# Substitutions in a nanobody designed against an actinomycete kinase

The target is a kinase from Actinomycetes, possibly a single domain of it: MTSARSRPAPGDAPRTEPAADRPDPVAAGPAAPVLTLFCGPPGAGKTTLARRLEAEGAGLRICTDDWQDEIGIPPTDAEAHERLQARLYRLAMQLLERGVDVILEDGLWMRAERTRVFADARSRGARVRWHVFDVAPEELERRLASRAARGEPGTVPVSPAELARILTLFEPPRAKELAAVDEVTLHR

The starting nanobody, numbered sequentially along the chain: EVQLVESGGGLVQPGGSLRLSCAASGRSFRYSVMGWYRQAPGKGRELVAGIVVATGRTGYADSVKGRFTISRDNAKNTLYLQMNSLRPEDTAVYYCAFYEFWEHRNELYVLEYWGQGTLVTVSS

In silico complex, binder last:
Amino acid sequence: MTSARSRPAPGDAPRTEPAADRPDPVAAGPAAPVLTLFCGPPGAGKTTLARRLEAEGAGLRICTDDWQDEIGIPPTDAEAHERLQARLYRLAMQLLERGVDVILEDGLWMRAERTRVFADARSRGARVRWHVFDVAPEELERRLASRAARGEPGTVPVSPAELARILTLFEPPRAKELAAVDEVTLHR
Amino acid sequence: EVQLVESGGGLVQPGGSLRLSCAASGRSFRYSVMGWYRQAPGKGRELVAGIVVATGRTGYADSVKGRFTISRDNAKNTLYLQMNSLRPEDTAVYYCAFYEFWEHRNELYVLEYWGQGTLVTVSS
């Protein structure tokens, strides 16, 4: 009898008494789906860890970069990147609704977006495992400065150090955020 | 694909006030920063003030702190610069800028958009 294909069909036979000595697959029930998340700037190690976790069976890996490259979207196309990432986020949530474990390989730079993701996972009954890469604000500044110095396409033509000094794009996790998820791993 | 249109420049006496506006069109991205820059004759373009779109966090150049206020009206998608206590050294063409940030394969990408500029002249 297929019990794992989907929710029981309406024609699923009612349980009969006395089946108390039968194993009850409902009592062992499927565990809540797990959403594996990351937090860190470019180059922090998110991709390496996400690939390892997928190989270990932690969930279906959703990586915007892989999709973008495979369907031929140039890395310099900011609008297509944003649309694809948003669409893949919705796919991740749909998978959680179906009980599928998901590894979502986004950087989650800002607190508001992390708050939203945690709430979306919670509303779907998912547990959250969060891998936080400890990132000094100076690291983002260095990366902006390095790209500007190289003159690469998509670079900022003004002093990135000056911009970063006034504005911080990356918001380090706060203690409340760390306490809000089911598991946290801090990477240095 | 983001387009920026500045307005509100003009001639003002020292100690006066002006409010610059920058109407933005196009899609708002997750990691976006807007800012005001200025360029005085014979000088390089310098940052005046910036705002992180998603969080509202602001920053100012030392030369304008306490006199200028950057703000954004999300409903109108319009950036403002309130300039008070204007000085002759504030005379410049003021530019609205929009920056988009994203990551691809461990690289940070930045795309910038600029308005046409609006002239502010502070003189007696």

All structures, and every gain, loss or tie described here, came from computation rather than measurement.

## Round 1: V52F and H104K

The nanobody's Val52, in CDR2, grazed the kinase's Met110 and Thr168. His104, in CDR3, rested against target Asp65, Gln68 and Pro75 and hydrogen-bonded to Asp69.

Predicted affinity was far lower, and the starting design remained the baseline. The variant could not be placed reliably on the kinase, so neither substitution could be singled out.

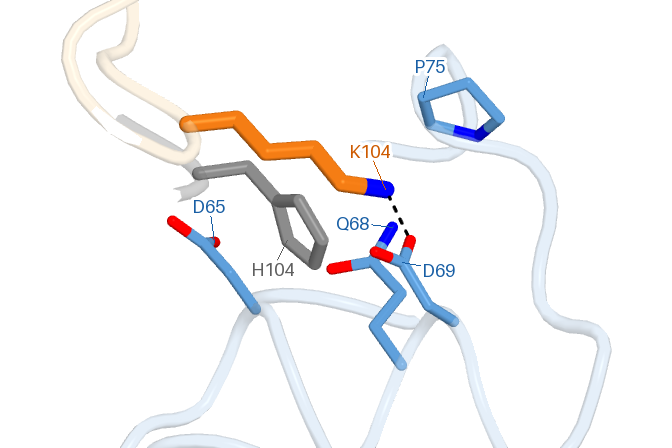
H104K near Asp65, Gln68, Asp69 and Pro75, with the old side chain gray, the new one orange and target residues blue. Each close-up shows one of several predicted models, with close polar atoms joined by dashes; only those that persist from model to model count as bonds in the text.

## Round 2: H104Y

This time His104, with its hydrogen bond to the kinase's Asp69 and its contacts with Asp65, Gln68 and Pro75, became tyrosine.

Computed binding went up, and H104Y entered the baseline. Tyr104 kept the same partners and the hydrogen bond, so the contacts did not explain the gain. Its larger ring may have filled the site better while still offering a polar group to Asp69.

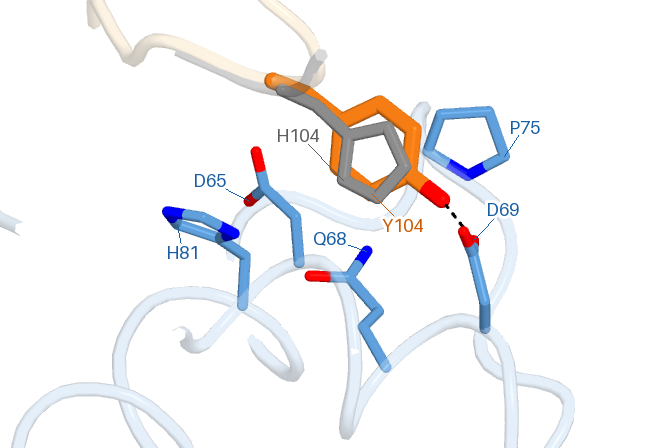
H104Y beside target Asp65, Gln68, Asp69, Pro75 and His81.

## Round 3: Y109L

Tyr109, in CDR3, lay against the kinase's Pro75, Thr76 and Arg147.

Predicted affinity was about the same with leucine, and the baseline kept tyrosine. Leu109 touched only Pro75, suggesting that the other contacts contributed little.

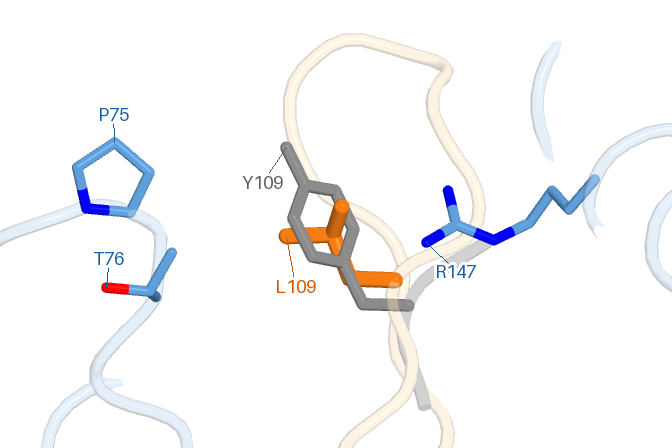
Y109L with target Pro75, Thr76 and Arg147.

## Round 4: Y31W

In CDR1, Tyr31 nestled against target Trp109, Met110 and Glu113, hydrogen-bonding to Glu113 and to the backbone of Trp109.

The variant was expected to be a much weaker binder and was dropped. Trp31 retained only the Met110 contact. The bulkier indole, lacking tyrosine's hydroxyl, probably could not reproduce either the fit or the hydrogen bonds.

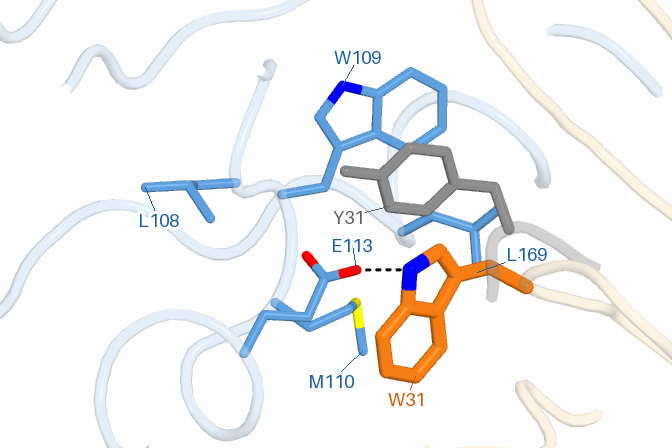
Y31W among target Trp109, Met110 and Glu113.

## Round 5: Y99E and R105G

Both positions lie in CDR3. Tyr99 contacted target Leu163. Arg105 formed salt bridges with Asp66 and Asp69 and both touched and backbone-bonded to Asp65, although it sat near the kinase's similarly charged Arg51.

Computed binding went down sharply, leaving the baseline unchanged. The nanobody moved, Glu99 paired with target Arg165, and Gly105 kept just the backbone hydrogen bond. The binder's Tyr104 also lost its bond to Asp69. The new salt bridge apparently could not offset these losses, but the blame could not be divided between the substitutions.

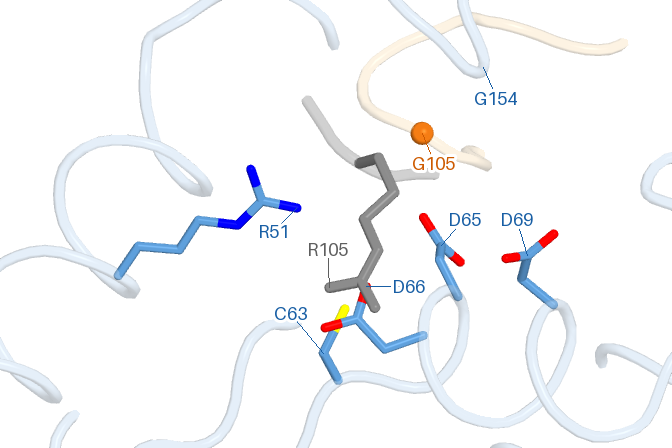
R105G near target Arg51, Asp65, Asp66 and Asp69.

## Round 6: R30Y and V33P

In CDR1, Arg30 made salt bridges with the kinase's Asp106 and Glu113, while Val33 leaned on Leu167 and Leu169.

This pair was far inferior by the score and was not kept. No dependable binding geometry emerged. Removing the charge or constraining the backbone with proline could each have been responsible.

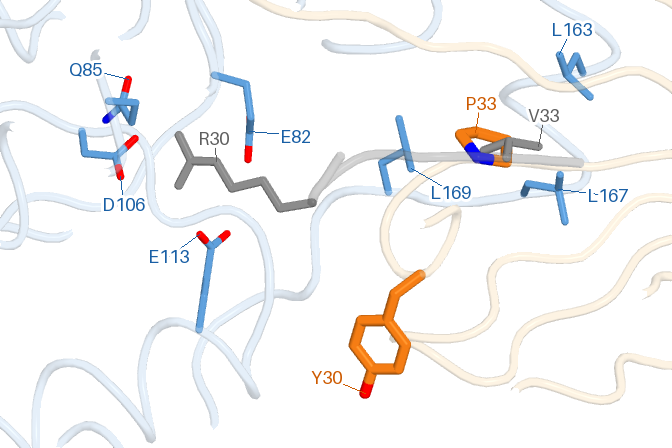
R30Y and V33P laid onto the earlier design's pose, near target Asp106, Glu113, Leu167 and Leu169.

## Round 7: R30K

Arg30, the partner of target Asp106 and Glu113, was exchanged for another positive residue.

Predicted affinity was lower, so arginine stayed. Lys30 kept the Glu113 salt bridge and hydrogen-bonded to Gln85 and, through its backbone, to Glu82, but it lost Asp106. Arginine's broad guanidinium group probably spans neighboring carboxylates better than lysine's compact amine.

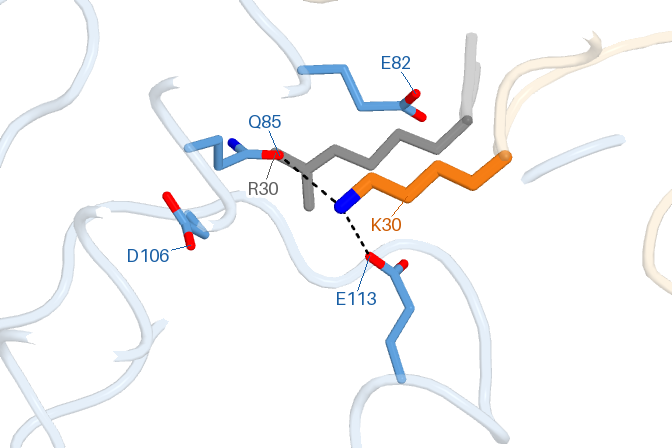
R30K with target Glu82, Gln85, Asp106 and Glu113.

## Round 8: R27Y and E103L

Arg27, in CDR1, formed a salt bridge with target Glu79. Glu103, in CDR3, formed one with Lys46 and touched Pro42.

Computed binding dropped steeply, and the baseline stood. The variant had no trustworthy placement on the target. Both substitutions removed a complementary charge, a plausible cause, though neither was tested alone.

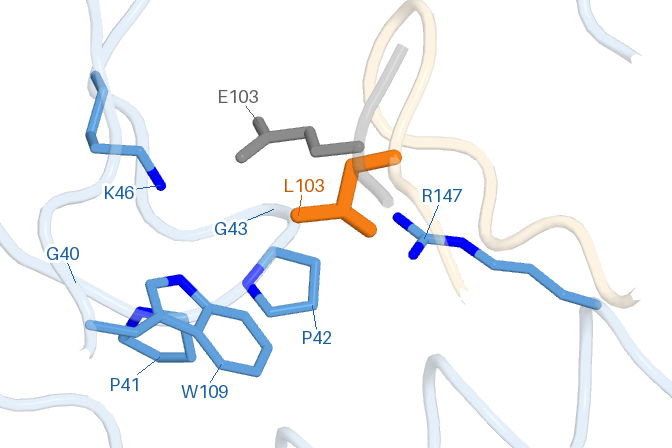
E103L near target Pro42 and Lys46.

## Round 9: F29L and E107Q

Phe29, in CDR1, sat against the kinase's Ala78, Glu79 and Glu82. Glu107, in CDR3, was salt-bridged to Arg150.

The result was expected to be a stronger binder, and both substitutions joined H104Y in the baseline. Leu29 kept the same neighbors, whereas Gln107 gave up the salt bridge and only brushed Pro42. The binder's Arg30 gained packing against Glu82 and Glu113 and a backbone hydrogen bond to Glu82. A smaller neighbor may have let it settle closer, but neither substitution could be credited separately.

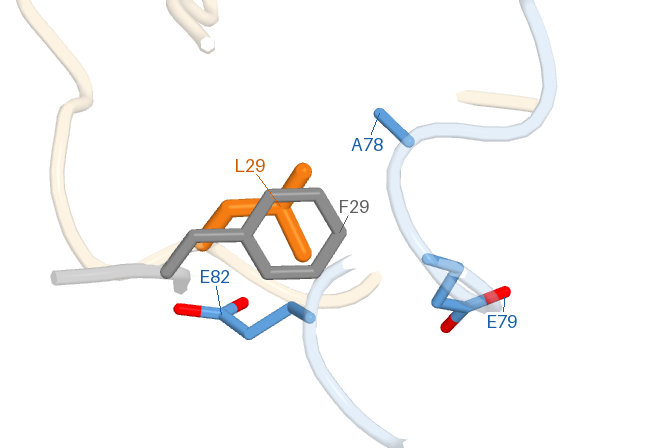
F29L against target Ala78, Glu79 and Glu82.

## Round 10: R30G and T58S

Arg30 now made salt bridges with target Glu82, Asp106 and Glu113 and hydrogen-bonded to Gln85. Thr58, in CDR2, had only marginal contact with Leu167.

Predicted affinity was much lower, and the pair was discarded. The nanobody repositioned, with Gly30 skimming Glu82 and Met110 and Ser58 finding no consistent partner. Loss of the arginine network was the likelier cause, in keeping with round 7, although T58S may have contributed.

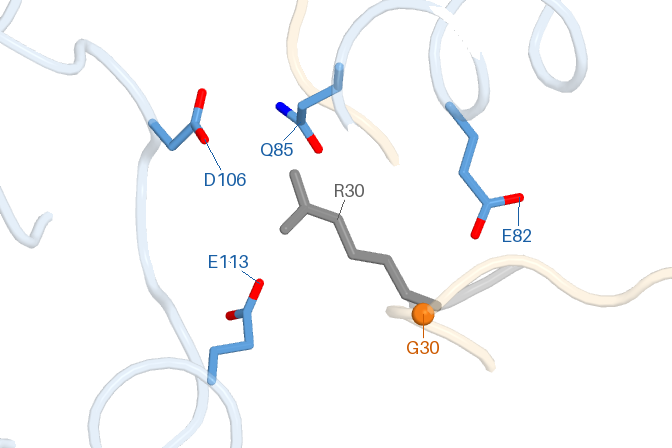
R30G amid target Glu82, Gln85, Asp106 and Glu113.

## Round 11: V33A and R105E

Val33 contacted the kinase's Leu163 and Leu169. Arg105 hydrogen-bonded with Asp65 and paired with Asp66 and Asp69.

The variant was inferior by the score, so the baseline held. Ala33 scarcely reached Leu163 and Leu167. Glu105 kept a backbone bond to Asp65, but lost the salt bridges and put a negative charge near Asp69. Poorer hydrophobic packing and charge repulsion could both have mattered.

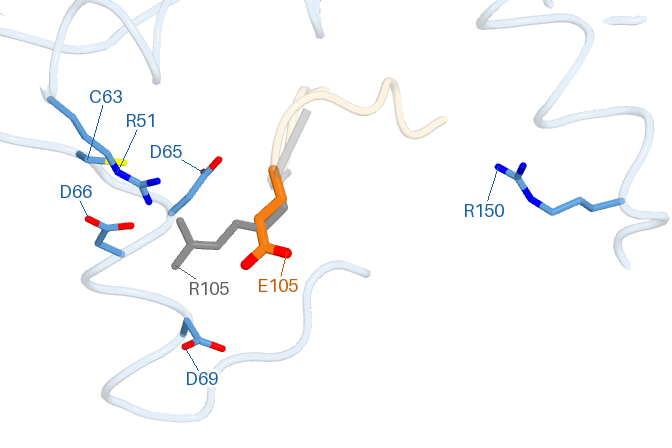
R105E near target Arg51, Asp65, Asp66 and Asp69.

## Round 12: E103I and Y104F

Glu103 touched target Pro42 and paired with Lys46. Next to it, Tyr104 lay against Asp65, Gln68 and Pro75 and hydrogen-bonded to Asp69.

Computed binding went down a long way, and neither substitution was retained. Ile103 contacted Pro42 and Trp109, and Phe104 stayed among the same neighbors, but the salt bridge and hydrogen bond were gone. Nonpolar contact seemed a poor replacement beside these charged groups, though the separate costs were unknown.

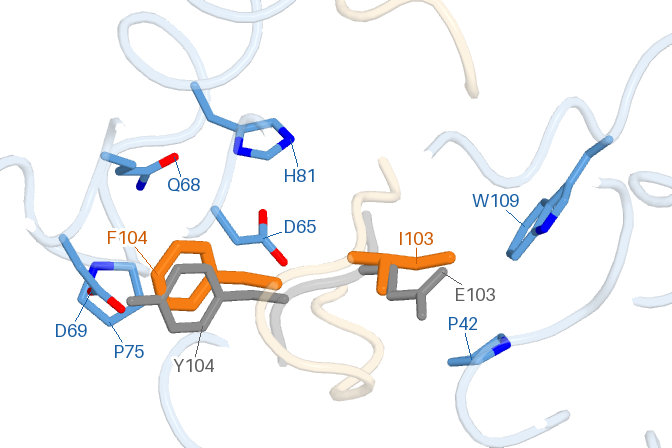
Y104F and E103I with target Pro42, Asp65, Gln68, Asp69, Pro75 and Trp109.

## Round 13: Y99L

Tyr99 rested on the kinase's Pro160 and Leu163.

With leucine, the nanobody was expected to be a weaker binder, so tyrosine remained. Leu99 made only glancing contact with Arg165. The binding orientation changed, and framework Tyr37 lost its hydrogen bond to the backbone of target Val158. Leucine may have lacked the reach or flat face needed to hold this patch.

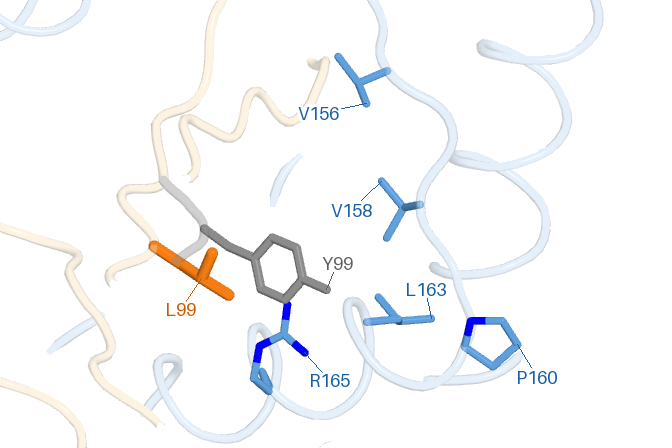
Y99L near target Pro160, Leu163 and Arg165.

## Round 14: I51G

Ile51, in CDR2, only just reached target Leu167.

Predicted affinity was lower, and the substitution was rejected. Gly51 had no persistent contact, and the nanobody shifted, separating its Val33 from target Leu163 and its Tyr37 and Leu47 from Val158. So faint an original contact hardly explained the loss. Isoleucine more likely supported the nanobody's own structure.

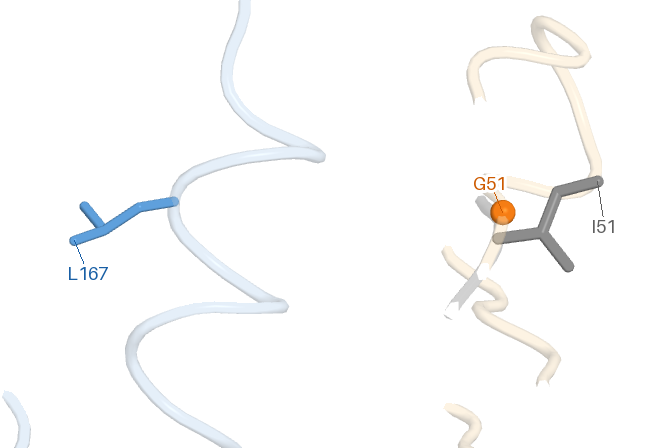
I51G beside target Leu167.

## Round 15: Y99F

Here Tyr99, lying against target Pro160 and Leu163, lost only its hydroxyl.

Computed binding was essentially unchanged, and the baseline stayed as it was. Phe99 kept both contacts. Together with the leucine result, this suggested that the aromatic ring mattered and the hydroxyl was dispensable.

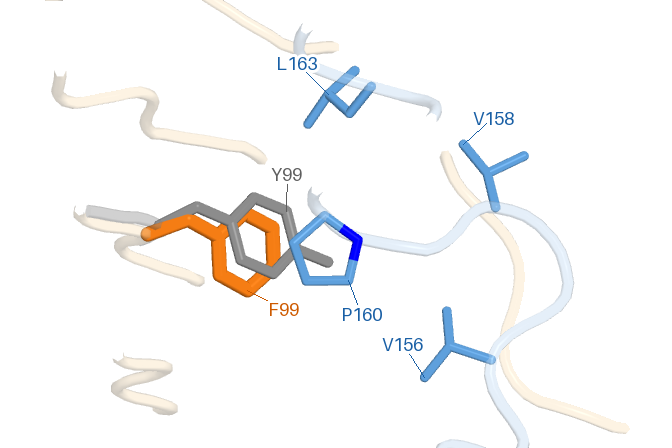
Y99F with target Val156, Val158, Pro160 and Leu163.

## The best design and what the target favors

The best design was the round 9 baseline, carrying F29L, H104Y and E107Q. Its predicted affinity was far higher than that of the start, and its interface was modelled with confidence.

Its sequence: EVQLVESGGGLVQPGGSLRLSCAASGRSLRYSVMGWYRQAPGKGRELVAGIVVATGRTGYADSVKGRFTISRDNAKNTLYLQMNSLRPEDTAVYYCAFYEFWEYRNQLYVLEYWGQGTLVTVSS

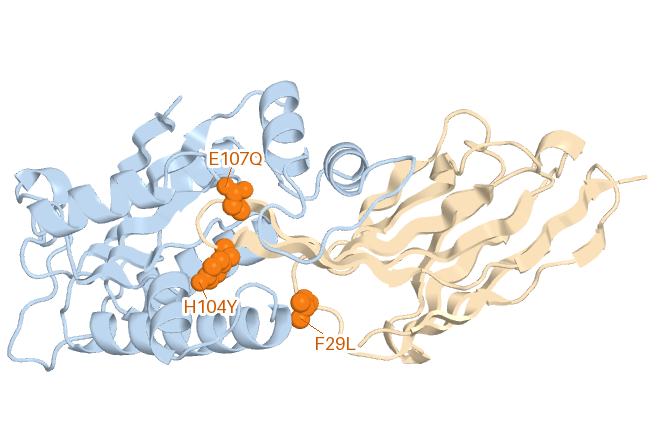
The whole final complex, with the target pale blue, the binder pale orange and side chains that differ from the start shown as orange spheres.

The predictions favored a binder that met the kinase's acidic patches with arginine. The clearest case was Arg30, facing target Glu82, Asp106 and Glu113, where even lysine fell short. Paired substitutions gave less direct support for binder Arg105 opposite Asp66 and Asp69, Arg27 opposite Glu79, and Glu103 opposite Lys46.

Rings were favored at other binder positions: tyrosine at 31, hydrogen-bonding to target Trp109 and Glu113, tyrosine at 104 beside Asp69, and tyrosine or phenylalanine at 99 over Pro160 and Leu163. Binder Trp102 and Phe101 also contacted the target but were never varied. Position 109 tolerated leucine, and Leu29 with Gln107 was favored as a pair.

The changes to avoid, by these predictions, were tryptophan at 31, leucine at 99, glycine at 51, and combinations that removed or reversed the charges at 27, 30, 103 or 105.